Reading a nanobody interface on a Sulfurovum repressor domain, one mutation at a time

The surface covered by this nanobody was mostly the face of a helix near the target's N terminus, together with the loop after it and a small patch near the C terminus. It was a largely polar surface, rich in lysine, glutamine and acidic side chains. The target was a bacteriophage CI repressor N-terminal domain-containing protein from an unclassified Sulfurovum, possibly just one domain of it.

Target sequence: MIEFDDTITRLKQVLAQKTQKEKILDKEVAASLQLSPQYFAVIKRRKKIPYEALAHFSKQHGINLNWLLLAQDPPYLT

Starting nanobody sequence: QVQLVESGGGLVQAGGSLRLSCAASGFTFKVWRMEWYRQAPGKEREGSVATIDKGHGTRYADSVKGRFTISRDNAKNTVYLQMNSLKPEDTAVYYCNVIAKDEDNEVYFYWGQGTQVTVSA

Here is the predicted structure of the unmutated complex.
């Protein structure tokens, strides 16, 4: 099952690694997905997975989308 | 308050072994995941070379698979990286990373200061 909270945790992990921050704010997640903070707040409340935004993020950063969504290794594509 | 202390690095000849430790202290959160990263001189930090989950699931980068073994001691909040059959290309600063979650599912990321591993030909 694809879980919103787990998917966002893995996305935050990617952002934290790139920025060396201890915590990633929701506005930073929204920015990384090219979503408005207001729209991100709505999908977070509804637990609605933004599949298209995640697909674009994964392509841009060389991320395995199946890792992001389902924790299927490896996290990075070669 | 939260501190990660890496140890066990050093100079070793190719084919040798080292065991890295990362002791975590100051946590009031549950540790969700522990990872080892490395950064070779003049290069960007690589993605995680070894990962261990709370459920004891492990993952290794292809470049170290079969040579490195990650383990954890939850009672001591310590993660270990056993590195065997070391190669000169394993030369890097190795960083411990801890991912913790609080009761509200807020995620926190902590990094150690790194330990130098040098593998001579």
């Amino acid at each position: 099952m694809i879980e919103f909270d787990d998917t966002i945790t893995r996305l935050k992990q990617v952002l934290a690694q790139k920025t060396q921050k201890e915590k990633i704010l929701d506005k930073e997640v929204a920015a990384s997905l090219q979503l408005s903070p207001q729209y991100f707040a709505v999908i977070k409340r509804r637990k609605k997975i933004p599949y298209e935004a995640l697909a674009h993020f994964s392509k841009q950063h060389g991320i395995n989308l199946n890792w992001l969504l389902l924790a299927q290794d490896p996290p990075y594509l070669t | 308050q939260v501190q990660l202390v890496e140890s066990g690095g050093g100079l070793v000849q190719a084919g040798g072994s080292l065991r890295l430790s990362c002791a975590a202290s100051g946590f009031t959160f549950k540790v969700w995941r522990m990872e080892w990263y490395r950064q070779a001189p003049g290069k960007e930090r690589e993605g995680s070379v070894a990962t261990i989950d709370k459920g004891h699931g492990t993952r290794y980068a292809d470049s170290v698979k079969g040579r490195f073994t990650i383990s954890r001691d939850n009672a001591k909040n310590t993660v270990y990286l056993q590195m065997n059959s070391l190669k000169p290309e394993d030369t890097a600063v190795y960083y411990c990373n801890v991912i913790a979650k609080d009761e509200d599912n807020e995620v926190y990321f902590y990094w150690g200061q790194g330990t130098q591993v040098t593998v001579s030909a």

Every structure and binding outcome here was a prediction from computer modelling, and none was measured. Residues are numbered sequentially along each chain, without an antibody numbering scheme.

In the starting model, the binder's CDR3 lay along target residues D6, T9, K12, Q13 and A16 and reached E22 and K23 in the loop. From CDR1, W32 rested on the target's T9, while R33 and E35 hydrogen-bonded to its Q13. Framework residues Y37 and W111 met the target's Q17, and R59 in CDR2 formed a salt bridge with its D73. Each candidate was made from the running best, initially this design, and compared with it. Mutations always refer to the binder.

The first candidate was Y108S, at a CDR3 tyrosine that lay against the target's K23. In the prediction, Y108S appeared to impair binding. The variant could not be placed reliably, so its contacts were unknown. An aromatic ring can cover the long hydrocarbon stem of a lysine, and serine was probably too small to do so.

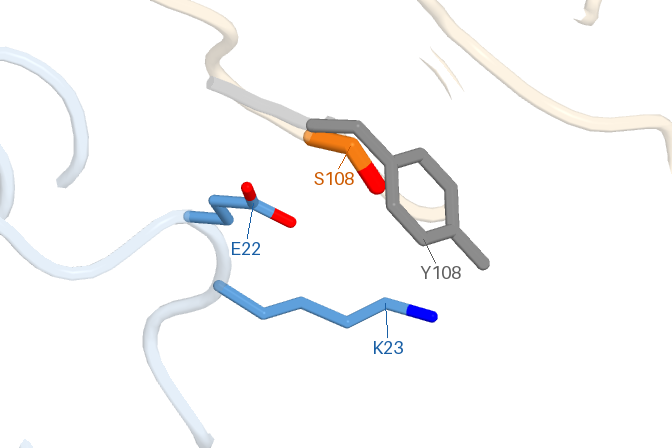
Y108S beside target E22 and K23, with the old side chain gray, the new one orange and the target's residues blue, as in all the close-ups. The close-ups each come from a single predicted structure, whose polar contacts are dashed; the description keeps to bonds found in a majority of the models.

S48A changed a framework serine that had no consistent contact with the target. The predicted association was on par with the running best. Alanine made no steady contact either, suggesting that the hydroxyl mattered little, and the serine stayed.

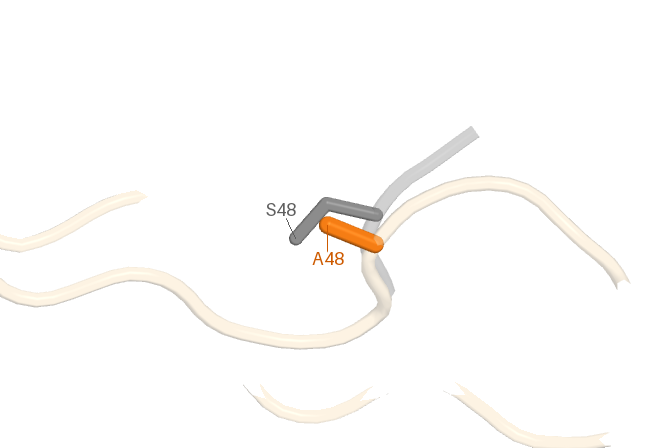
S48A, with no target residue near enough to be drawn.

I99L altered a CDR3 isoleucine that pressed against the target's Q13. With the running best as the baseline, it left predicted affinity about the same. No dependable pose emerged, but leucine has the same size and hydrophobic character and may have filled a similar role. Isoleucine was retained.

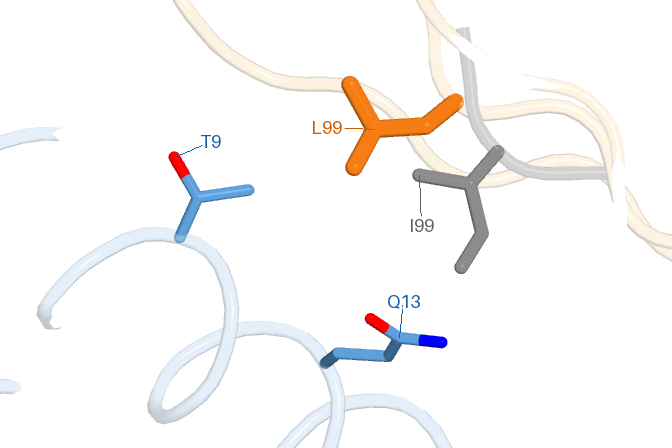
I99L with target T9 and Q13.

K101P replaced a CDR3 lysine that formed a salt bridge with the target's D6 and leaned on its T9. The mutation appeared to weaken modelled binding. Its pose was uncertain. Proline removes the charge and reach of lysine while also restricting the backbone, and any of these changes could have been responsible.

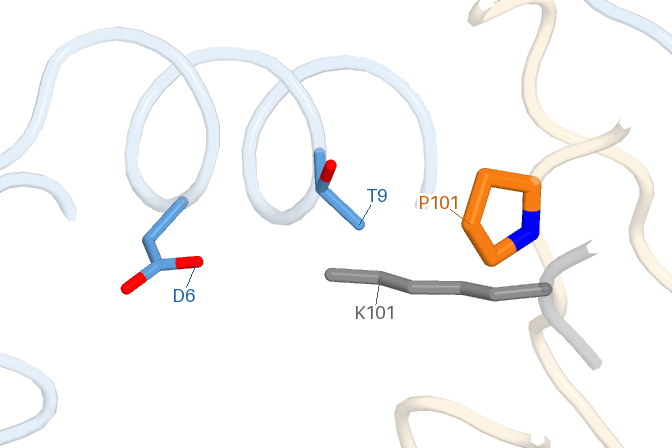
K101P with target D6 and T9.

K54P involved a CDR2 lysine with no regular partner on the target. For this candidate, association was predicted to be disfavored relative to the running best. It gave no trustworthy pose, and there was no lost side-chain contact to blame. Proline may have distorted CDR2, since a residue can shape a loop without touching the target.

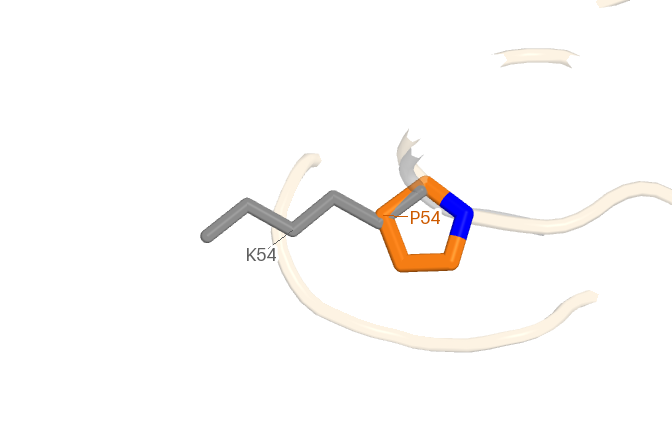
K54P laid onto the earlier design's pose, with no target residue close enough to appear.

F109L changed a CDR3 phenylalanine that nestled among the target's K12, Q13, A16 and E22 and made a backbone-to-backbone hydrogen bond with E22. It lowered predicted affinity from the baseline. The model did not settle on a pose. Leucine is hydrophobic but lacks the broad, flat ring, so it probably fitted these residues less well.

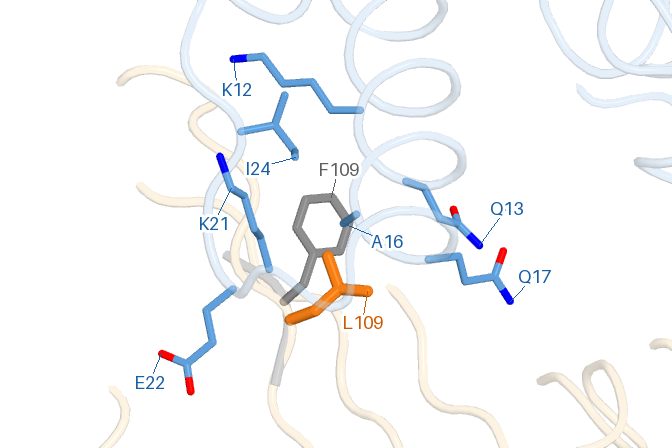
F109L among target K12, Q13, A16, Q17, K21, E22 and I24.

F109Y added a hydroxyl to the same ring, between the target's helix and E22. It appeared to impair binding in the calculation, and the variant's placement was unresolved. The hydroxyl may have lacked room or a hydrogen-bonding partner, which would make it costly to bury.

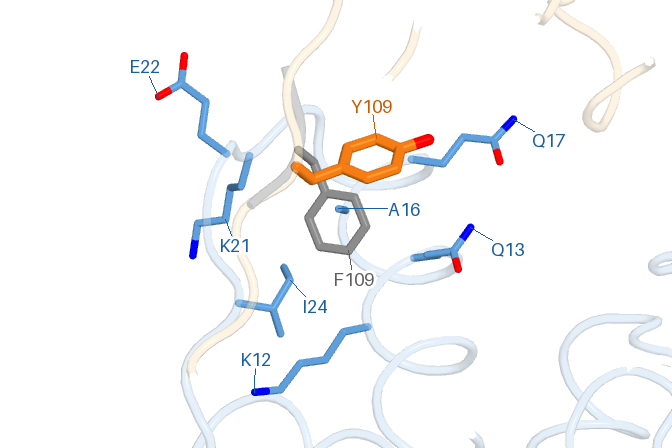
F109Y among target K12, Q13, A16, Q17, K21, E22 and I24.

T51A shortened a CDR2 threonine that had no lasting contact with the target. The predicted association was favored over the running best. Alanine did not engage the target either, so the contacts offered no explanation, although a subtle change in how CDR2 sat was possible. T51A was carried forward as the running best.

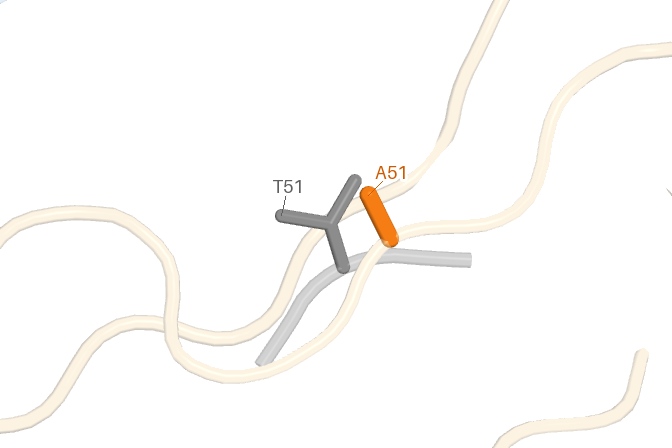
T51A, with no target residue within drawing distance.

F109R put arginine in place of the ring that lay among the target's K12, Q13, A16 and E22. Against the new baseline, predicted affinity fell sharply. No reliable pose was found. Although the target's E22 might look like a partner for arginine, the site also held K12, and a flexible, charged chain was probably a poor substitute for a compact nonpolar ring.

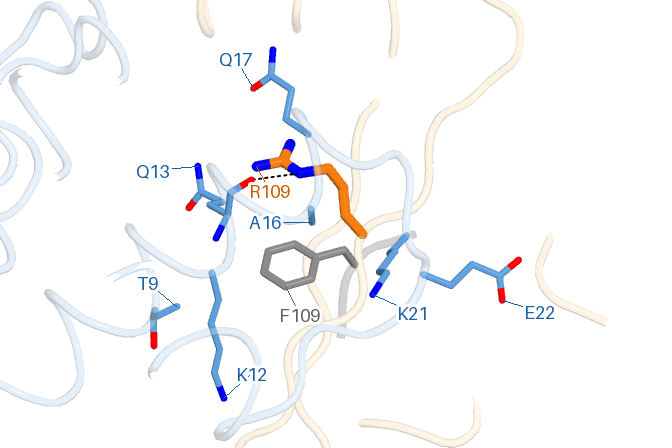
F109R among target T9, K12, Q13, A16, Q17, K21 and E22.

F109W exchanged that phenylalanine, with its packing on the helix and backbone bond to the target's E22, for tryptophan. It appeared to impair predicted binding severely. The complex could not be modelled with confidence. The larger indole may have crowded the site and pushed the two backbones apart.

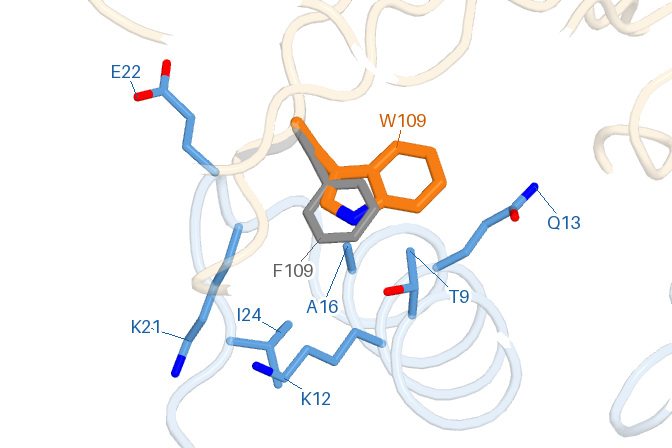
F109W among target T9, K12, Q13, A16, K21, E22 and I24.

Y108Q returned to the tyrosine resting on the target's K23. For the binder carrying it, the modelled association was less favorable than for the running best. Its contacts remained uncertain. Glutamine is longer than serine and can also hydrogen-bond, so the two results together suggested that the aromatic surface was what this position supplied.

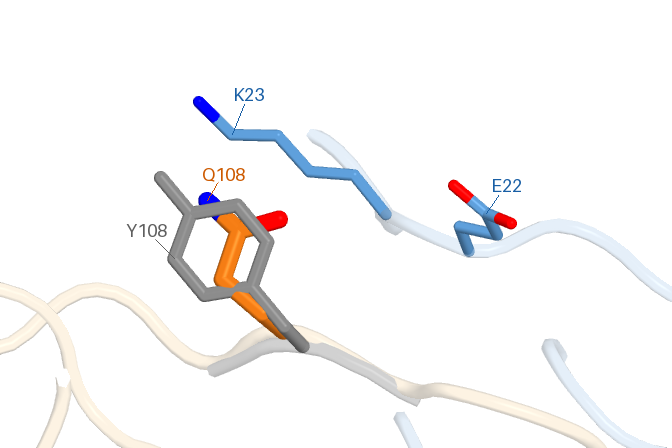
Y108Q beside target E22 and K23.

F109Y was then tried with T51A present, again altering the ring held between the target's K12, Q13, A16 and E22. Relative to this baseline, it greatly lowered predicted affinity. Once more there was no convincing pose. The drop was larger than before, though measured against a better design, and it again suggested that the site had little tolerance for a hydroxyl.

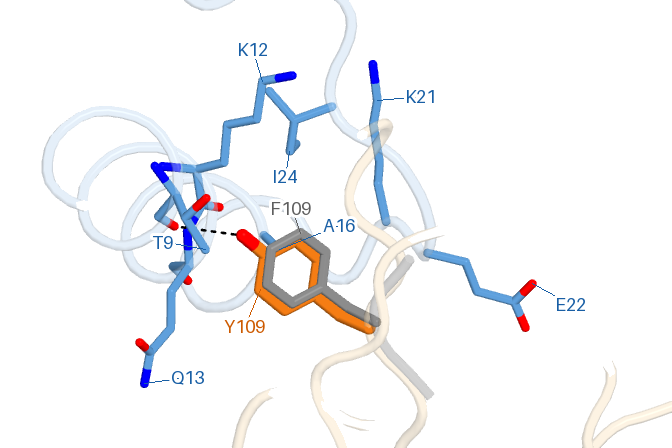
F109Y among target T9, K12, Q13, A16, K21, E22 and I24.

I99G removed the side chain that lay on the target's Q13. It appeared to do great harm to modelled binding, and left the pose undetermined. Since leucine had been tolerated, the position probably needed hydrophobic bulk more than one exact shape. Glycine may have both left a gap and loosened the base of CDR3.

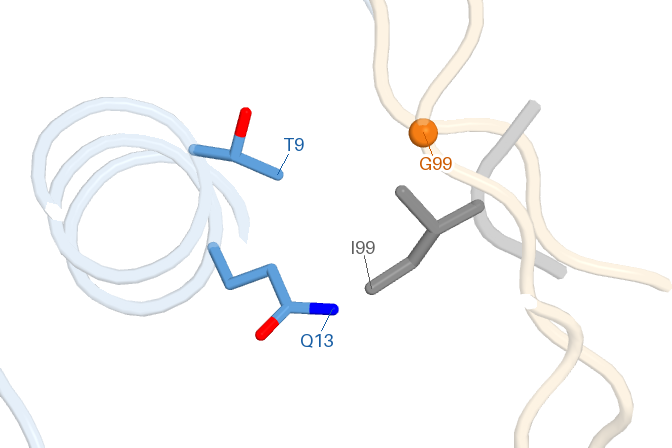
I99G with target T9 and Q13.

V107P changed a CDR3 valine that touched the target's T9. The predicted association was strongly favored over the running best. Proline kept the contact with T9 and also packed against the target's K12, while the neighboring binder residue E106 gained a salt bridge to K12. The ring probably held this part of CDR3 in a shape that suited the helix, in contrast to the prolines at 54 and 101. The running best became T51A/V107P.

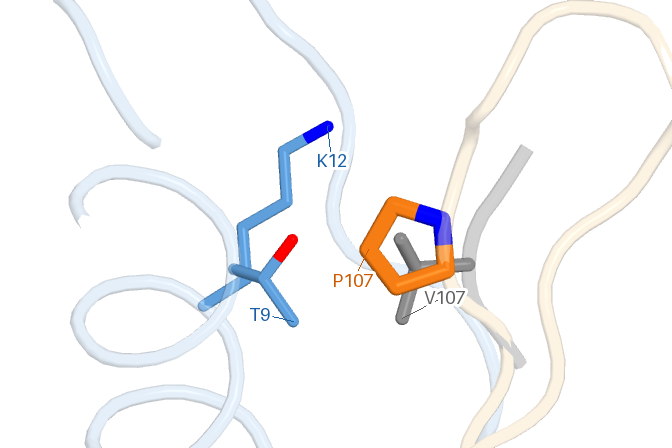
V107P with target T9 and K12.

P107E replaced that proline, seated on the target's T9 and K12, with glutamate. It reduced predicted affinity from the baseline. Glutamate still packed on both residues, and added a hydrogen bond to T9, a salt bridge to K12 and a backbone hydrogen bond to the target's K23. However, the binder's E106 lost its salt bridges to the target's K12 and K44, along with an unfavorable approach to D26. The new bonds apparently did not repay the loss of proline's rigidity and E106's pairings, so proline stayed.

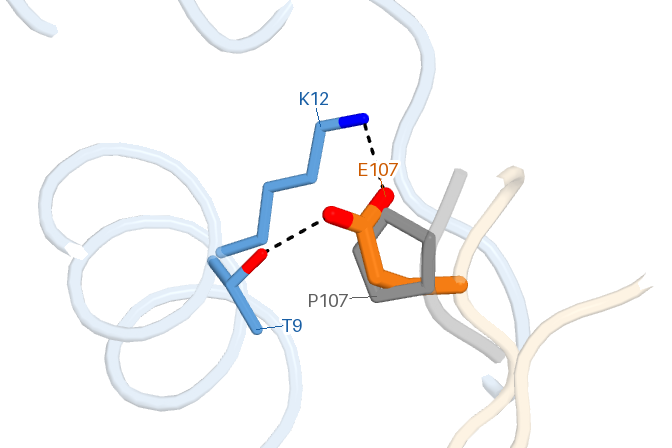
P107E with target T9 and K12.

F109S swapped the ring among the target's K12, Q13, A16 and E22 for a small polar group. It appeared to damage predicted binding badly, and no credible pose was obtained. Serine could in principle keep the backbone bond to E22, but it would probably leave most of the ring's space empty.

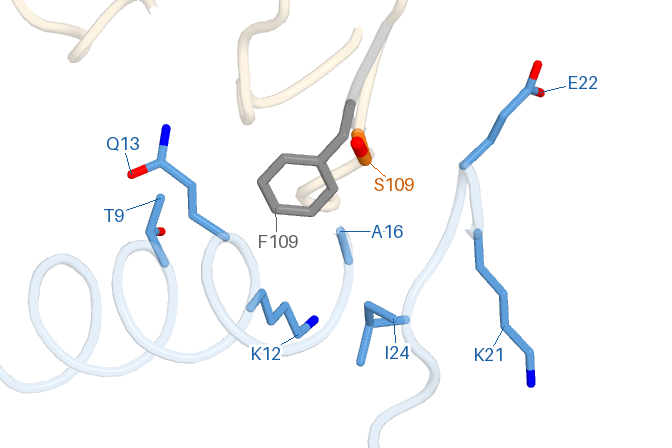
F109S among target T9, K12, Q13, A16, K21, E22 and I24.

N97Y changed an asparagine at the start of CDR3 that had no stable contact with the target. For this candidate, association was predicted to be far more favorable than for the running best. Tyrosine packed against the target's Q13 and Q17, and elsewhere the binder's R59 gained a hydrogen bond to the backbone of the target's A71. The ring likely covered glutamine surface that asparagine was too short to reach, and may have adjusted the seating of the whole binder. The running best became T51A/N97Y/V107P.

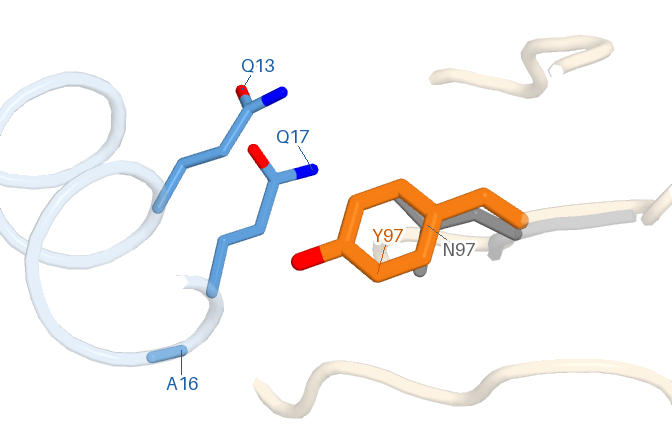
N97Y with target Q13, A16 and Q17.

F109W was tested on this background, where phenylalanine still met the target's K12, Q13, A16 and E22. With the running best as the baseline, computed affinity dropped steeply. The pose was again unreliable. The changes at 97 and 107 had apparently not made room for a larger ring.

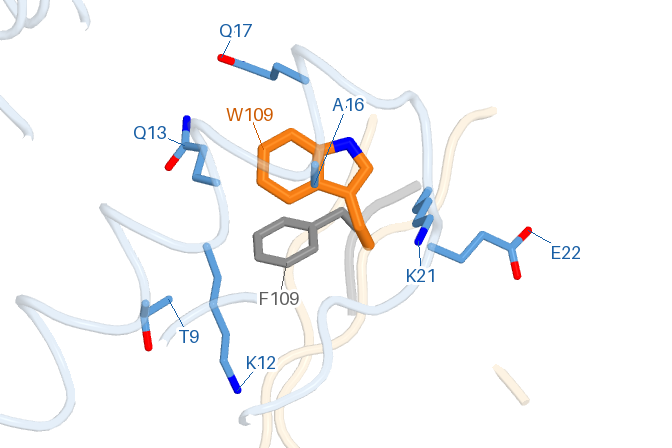
F109W among target T9, K12, Q13, A16, Q17, K21 and E22.

Y110F removed the hydroxyl from a CDR3 tyrosine lying against the target's E22. It appeared to have essentially no effect on predicted binding. Phenylalanine kept the same contact, which suggested that the ring was sufficient here. The tyrosine was left in place.

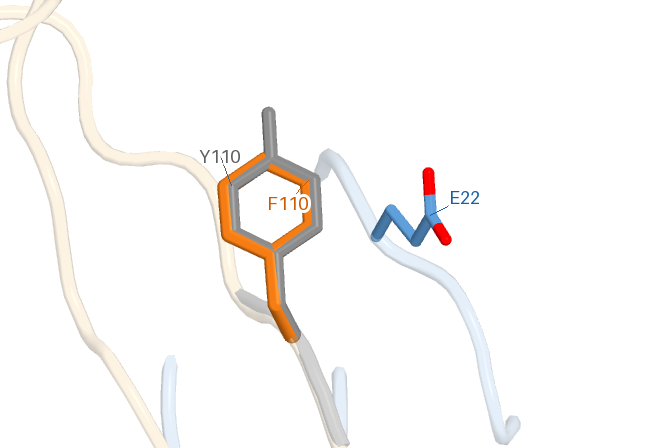
Y110F beside target E22.

The best design overall was T51A/N97Y/V107P. It was predicted to bind far better than the starting nanobody, and its interface was modelled with confidence.

Final nanobody sequence: QVQLVESGGGLVQAGGSLRLSCAASGFTFKVWRMEWYRQAPGKEREGSVAAIDKGHGTRYADSVKGRFTISRDNAKNTVYLQMNSLKPEDTAVYYCYVIAKDEDNEPYFYWGQGTQVTVSA

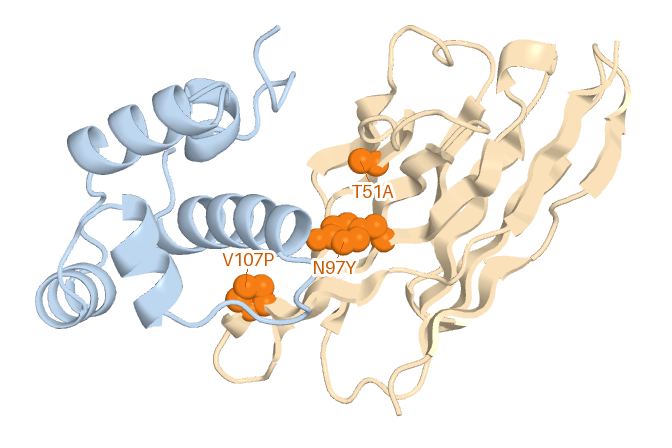
The whole final complex, with the target pale blue, the binder pale orange and the side chains that differ from the start as orange spheres.

For this target, the predictions favored a well-shaped CDR3 that laid rings and hydrophobic side chains across a polar helix and its adjoining loop. The strictest requirement was phenylalanine at binder position 109, among the target's K12, Q13, A16 and E22, where leucine, tyrosine, tryptophan, arginine and serine all fared worse. The models also favored tyrosine at 97 over the target's Q13 and Q17, isoleucine or leucine at 99 by Q13, proline at 107 against T9 and K12, tyrosine at 108 on K23, and either tyrosine or phenylalanine at 110 on E22. Alanine was preferred to threonine at 51, for reasons the contacts did not reveal.

Polar partners surrounded that packing in the final model. The binder's E35 and Y37 hydrogen-bonded to the target's Q13 and Q17, K101 to T9 and N105 to D5. Its R59 paired with the target's D73, and E106 with K12 and K44, despite lying near the like-charged D26. Of these binder positions only 101 was mutated, so their individual worth was largely untested. The predictions argued against any of the tested replacements for F109, removing the ring at 108 or the side chain at 99, placing proline at 54 or 101, and trading the proline at 107 for glutamate, even though that offered new polar bonds.